Scientist: The binder covers a mostly helical surface of the DUF4298 domain-containing protein from Peptostreptococcus russellii, where aromatic and aliphatic side chains lie among charged ones.

The target sequence is MKIRNEKYEEQLARVIHMEEICDRVIEALLSKEDVYKNLKILKSQIQELKAYYEGPDWLEDFDADRRELFPKDLKRGILAEDTLYNLLYDVDKVLRIKGK

The starting minibinder is SNNDENKARAPAFVDIIEDGRPRRRVLIVDFEREDGRFRIVTAILILGDGREVEVPVRVTEKDVFIFWDGEEYAVNRENARRILRILQ

What holds them together?

Colleague: All structures and binding effects here are computed, not measured. The binder's strands lay Pro11, Phe13, Val26 and Ile46 across a hydrophobic patch formed by the target's Tyr53, Trp58, Leu59 and Phe62, with salt bridges around it. This design is the first baseline, and a design that beats the baseline replaces it.

Scientist: What does R25N do?

Colleague: It is predicted to destabilize the complex. The binder's Arg25, on the second strand, forms a salt bridge with the target's Asp82. With the shorter, neutral asparagine, no reliable binding arrangement emerges, so that bridge may help position the strand.

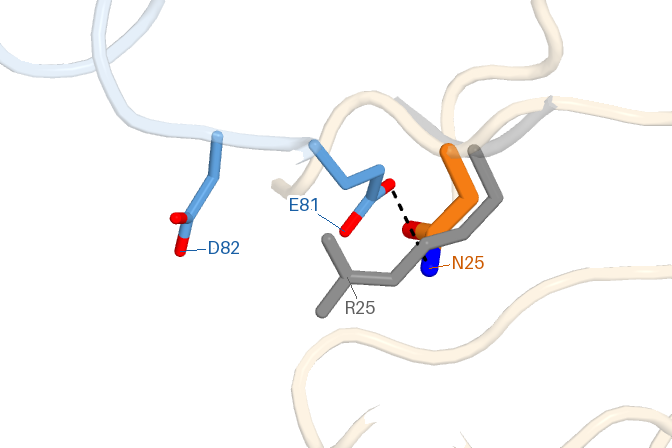
R25N near the target's Glu81 and Asp82, with the old side chain gray, the new one orange and target residues blue. The close-ups each come from a single predicted structure, whose polar contacts are dashed; the description keeps to bonds found in a majority of the models.

Scientist: How about F13H/I44T?

Colleague: That design comes out far ahead in the prediction and becomes the baseline. On the first strand, His13 rests against the target's Tyr53, Trp58 and Leu59, as phenylalanine does. On the third, Thr44 only grazes the target's Arg66, like isoleucine. Elsewhere, the binder's Arg24 gains contact with the target's Tyr53, and its Val26 meets the target's Glu81, adding a backbone hydrogen bond. The second strand may sit better, but neither change can be credited alone.

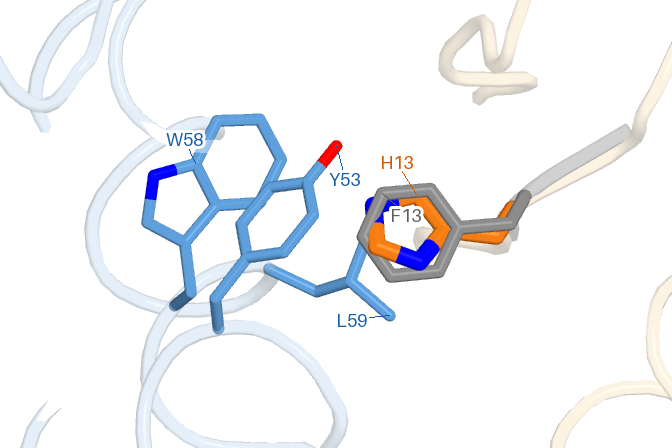
F13H beside the target's Tyr53, Trp58 and Leu59.

Scientist: And T44D/I46K?

Colleague: It is a much poorer predicted binder, with no dependable placement on the target. In the baseline, the binder's Ile46 lies against the target's Phe62, Arg66 and Glu81. Lysine would bring a positive charge to an aromatic ring and an arginine, a plausible problem, though Asp44 could also contribute.

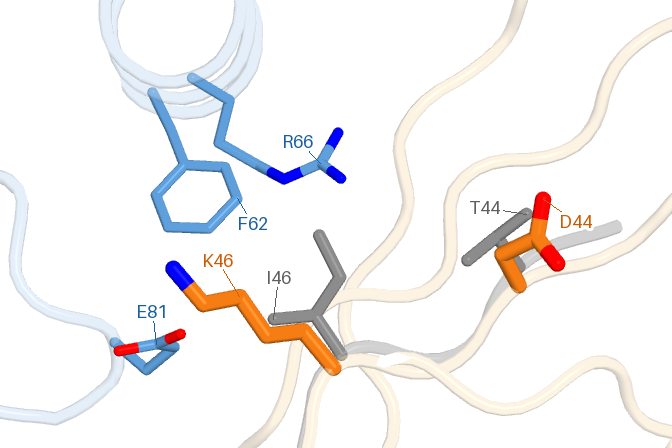
T44D/I46K with the target's Phe62, Arg66 and Glu81.

Scientist: What happens with N79E?

Colleague: The change is computed to be strongly unfavorable. Asn79, in the binder's helix, just brushes the target's Leu59, yet glutamate leaves the docking uncertain. A negative charge may be unwelcome near the target's Glu54, though that slight original contact explains little.

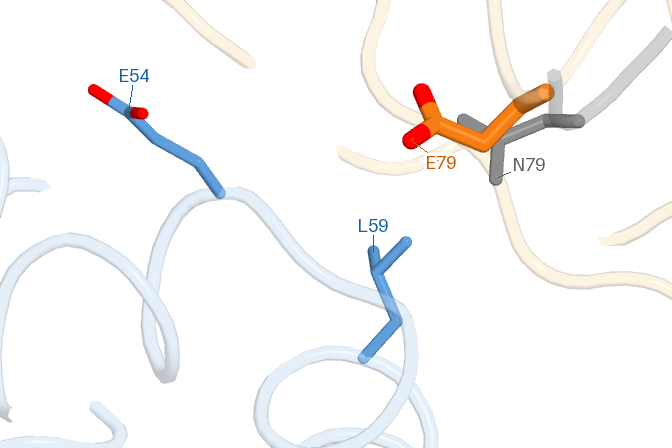
N79E near the target's Glu54 and Leu59.

Scientist: What about R82E?

Colleague: It comes out behind in the prediction. Arg82, also in the binder's helix, pairs with the target's Glu60, whereas glutamate finds no lasting partner. Reversing the charge presumably forfeits a useful attraction.

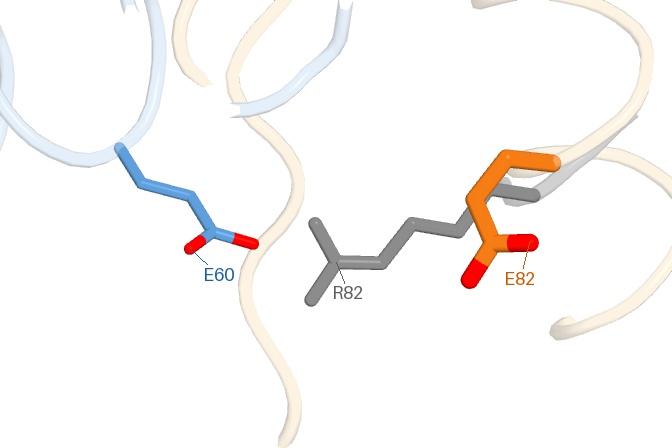
R82E and the target's Glu60.

Scientist: How does N79Y fare?

Colleague: It is predicted to destabilize the complex greatly. Where asparagine hardly reaches the target, tyrosine leans on its Leu59 and hydrogen-bonds to the backbone of its Glu54 and Gly55. The binder's His13 also gains a bond to the target's Tyr53 backbone. These added contacts don't explain the result. Both replacements at 79 are larger than asparagine, so space may be limited.

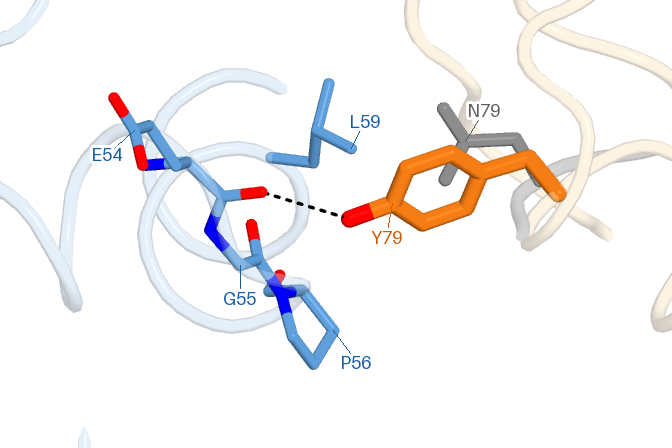
N79Y with the target's Glu54, Gly55, Pro56 and Leu59.

Scientist: And P22I?

Colleague: That gives a far poorer predicted binder. Either residue, on the binder's second strand, only skims the target's Tyr85, but the binder's Val26 and Ile46 lose their packing against the target's Glu81. Proline restricts the backbone, so it may hold the strand in a useful shape.

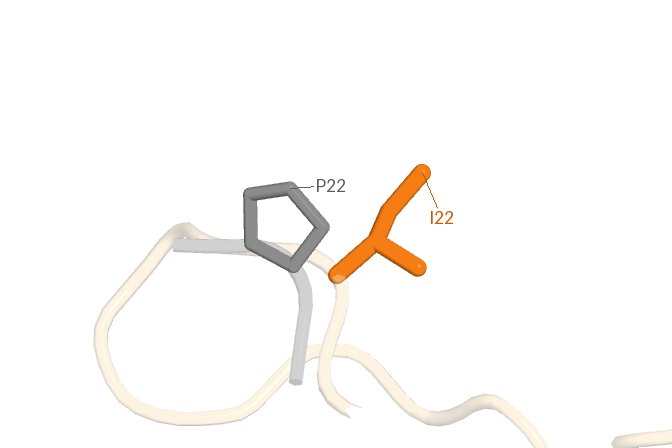
P22I, with no target residue close enough to be drawn.

Scientist: What comes of H13W?

Colleague: The design falls far behind in the prediction. Tryptophan keeps histidine's contacts with the target's Tyr53, Trp58 and Leu59, but the binder's Arg24 comes away from the target's Tyr85, and its Ile46 from the target's Glu81. The bulkier ring may displace the neighboring strands.

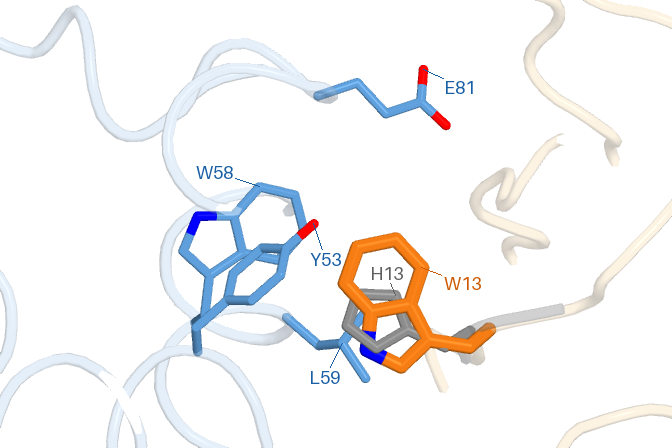
H13W among the target's Tyr53, Trp58, Leu59 and Glu81.

Scientist: What does R25Y do?

Colleague: It is computed to be highly unfavorable. Tyrosine gives up the salt bridge to the target's Asp82 and makes no stable contact instead. The binder's Val26 loses both its packing and its backbone bond with the target's Glu81. A new bond from the binder's His13 to the target's Tyr53 backbone apparently cannot compensate.

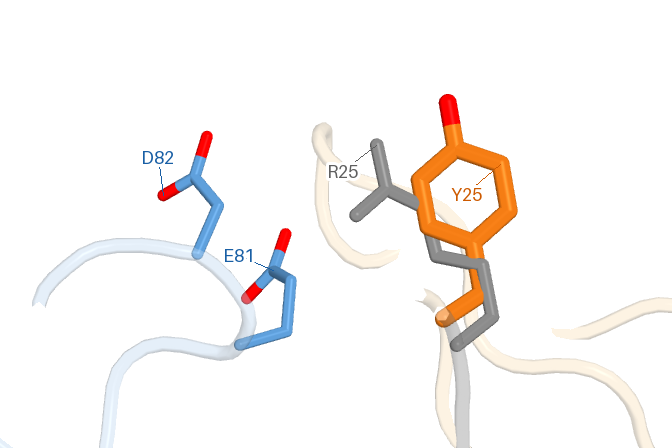
R25Y near the target's Glu81 and Asp82.

Scientist: And R25K?

Colleague: This too is predicted to destabilize the complex severely. Lysine keeps the positive charge but fails to hold the target's Asp82, and the binder's Val26 again lets go of the target's Glu81. Taken with asparagine and tyrosine, this suggests the site needs arginine's reach and its broad, hydrogen-bonding guanidinium group.

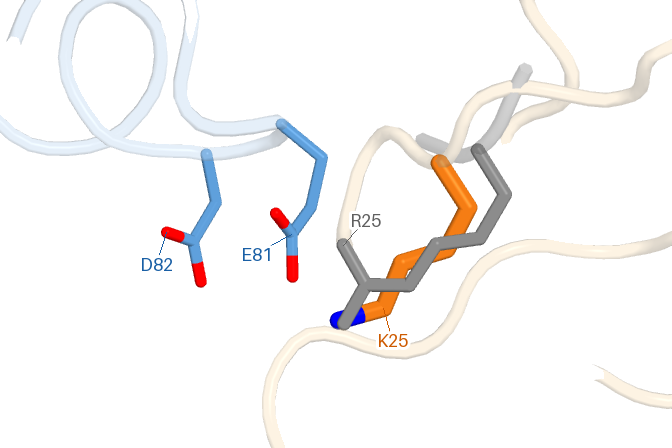
R25K beside the target's Glu81 and Asp82.

Scientist: How about V26H?

Colleague: It is a much poorer predicted binder. The binder's Val26 nestles among the target's Trp58, Leu59, Phe62 and Glu81, with its backbone bonded to the last. Histidine yields no trustworthy bound arrangement, probably because a larger, polar ring fits badly in this hydrophobic center.

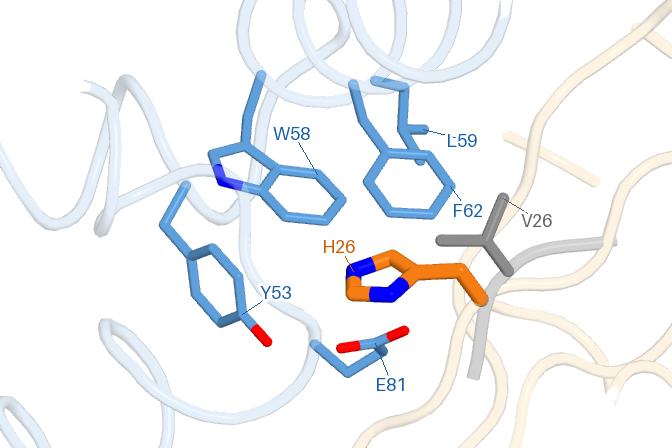
V26H among the target's Tyr53, Trp58, Leu59, Phe62 and Glu81.

Scientist: What happens with I46H/K62E?

Colleague: The pair is computed to be unfavorable. The binder's His46 retains isoleucine's contacts with the target's Phe62 and Arg66 but not Glu81, and its Val26 loses the backbone bond to Glu81. The binder's His13 gains a bond to the target's Tyr53 backbone, and its Arg9 is no longer near the target's Arg66. Binder position 62, in a loop, has no persistent target contact either way. That makes His46 the likelier cause, though it isn't isolated.

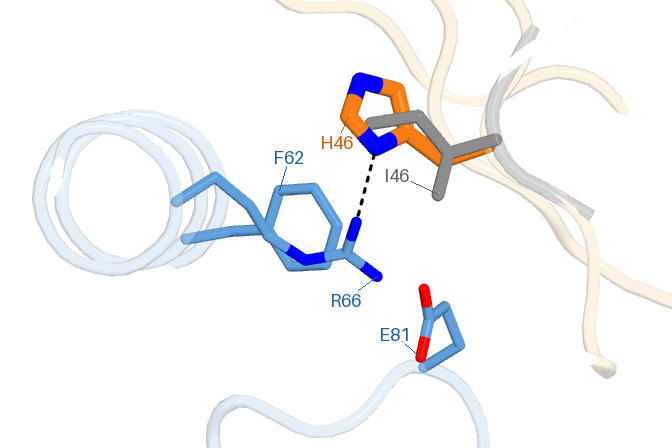
I46H with the target's Phe62, Arg66 and Glu81.

Scientist: And R9H?

Colleague: It is predicted to stabilize the complex, so it joins F13H/I44T in the baseline. Arg9, on the binder's first strand, bridges to the target's Asp63 but sits near its positively charged Arg66 and Arg67. Histidine hydrogen-bonds to Asp63 and Arg67 and rests against the latter. Being mostly neutral, it probably relieves repulsion while keeping polar contacts. The binder's Arg23 also gains a salt bridge to the target's Asp82 and a hydrogen bond to its Asn86.

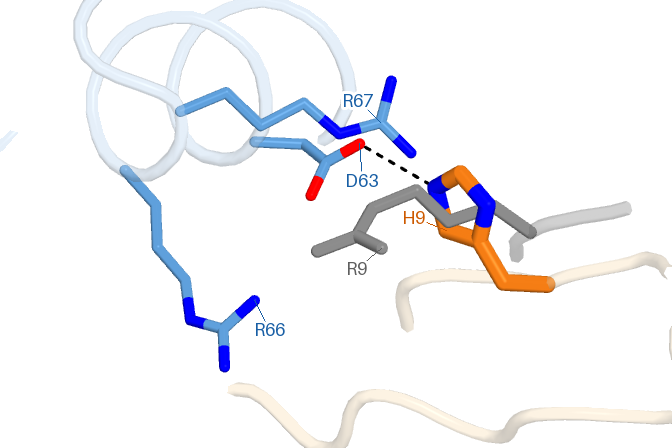
R9H beside the target's Asp63, Arg66 and Arg67.

Scientist: How does R23N/E52A fare?

Colleague: It comes out far behind in the prediction. The binder's Asn23 gives up those links to the target's Asp82 and Asn86 and merely brushes its Tyr85. On the fourth strand, Ala52 cannot replace glutamate's salt bridge to the target's Arg66. Either loss could matter, and their shares can't be separated.

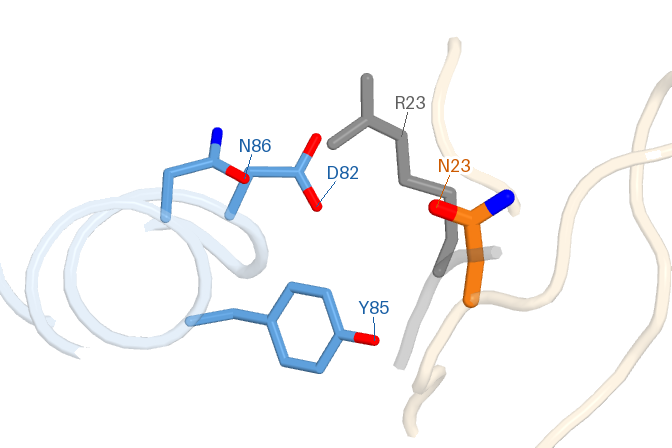
R23N with the target's Asp82, Tyr85 and Asn86.

Scientist: What about L47Y/G48E?

Colleague: That is a far poorer predicted binder. The binder's Leu47, on the third strand, and Gly48, in the following loop, lightly touch the target's Glu81. Tyr47 has no consistent contact, while Glu48 brings negative charge near the target's Asp82. The binder's Arg25 gains packing and a salt bridge with Glu81, but its Val26 loses hold of that residue, and its Arg23 no longer bonds to the target's Asn86. Repulsion, extra bulk or the loss of glycine's flexibility could be responsible.

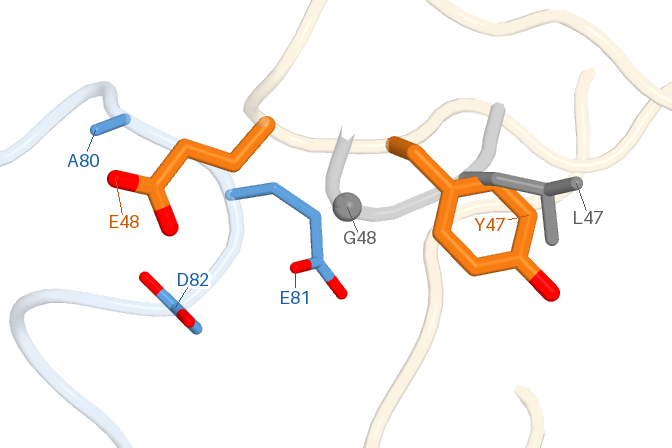
L47Y/G48E near the target's Ala80, Glu81 and Asp82.

Scientist: And I28V/E52D?

Colleague: It comes out about level in the prediction, so the baseline stays. On the binder's second strand, Val28 drops isoleucine's marginal contacts with the target's Asp63 and Arg66, while Asp52 preserves the salt bridge to Arg66. Both positions seem to tolerate a shorter side chain of similar chemistry.

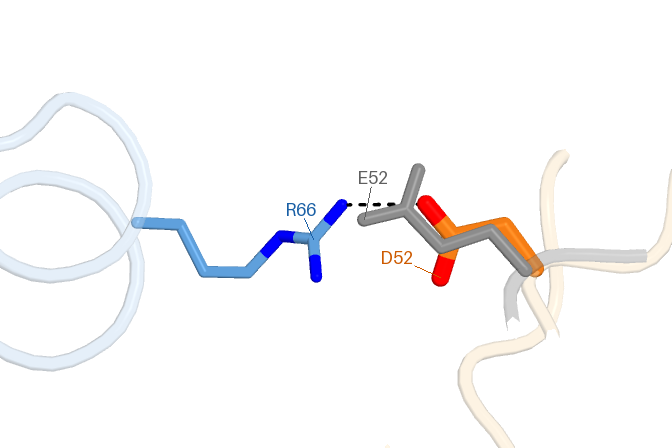
E52D and the target's Arg66.

Scientist: Which design is best overall?

Colleague: The one carrying R9H/F13H/I44T. It is a far better predicted binder than the start, and its interface is modelled with confidence.

Its sequence is SNNDENKAHAPAHVDIIEDGRPRRRVLIVDFEREDGRFRIVTATLILGDGREVEVPVRVTEKDVFIFWDGEEYAVNRENARRILRILQ

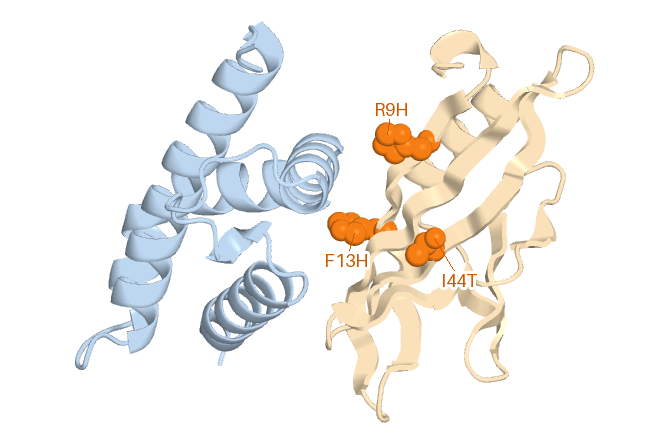
The whole final complex, with the target pale blue, the binder pale orange and side chains that differ from the start as orange spheres.

Scientist: So what does this target want from a binder?

Colleague: The predictions favor compact hydrophobic side chains at binder positions 26 and 46, against the target's patch around Phe62, with the backbone of 26 bonded to the target's Glu81. At 13 they favor a modest ring beside the target's Tyr53, Trp58 and Leu59, though histidine's advantage over phenylalanine appears only together with Thr44.

Around that core, they favor arginine at 25, and probably 23, for the target's Asp82, arginine at 82 for its Glu60, and probably an acid at 52 for its Arg66. Histidine suits position 9, where the target presents both charges, and proline is worth keeping at 22.

They argue against bulk at 13 or 79, polar or charged replacements at 26 or 46, and like charges facing each other. Extra contacts alone don't ensure a better prediction, and several poorer designs loosen the hold on the target's Glu81.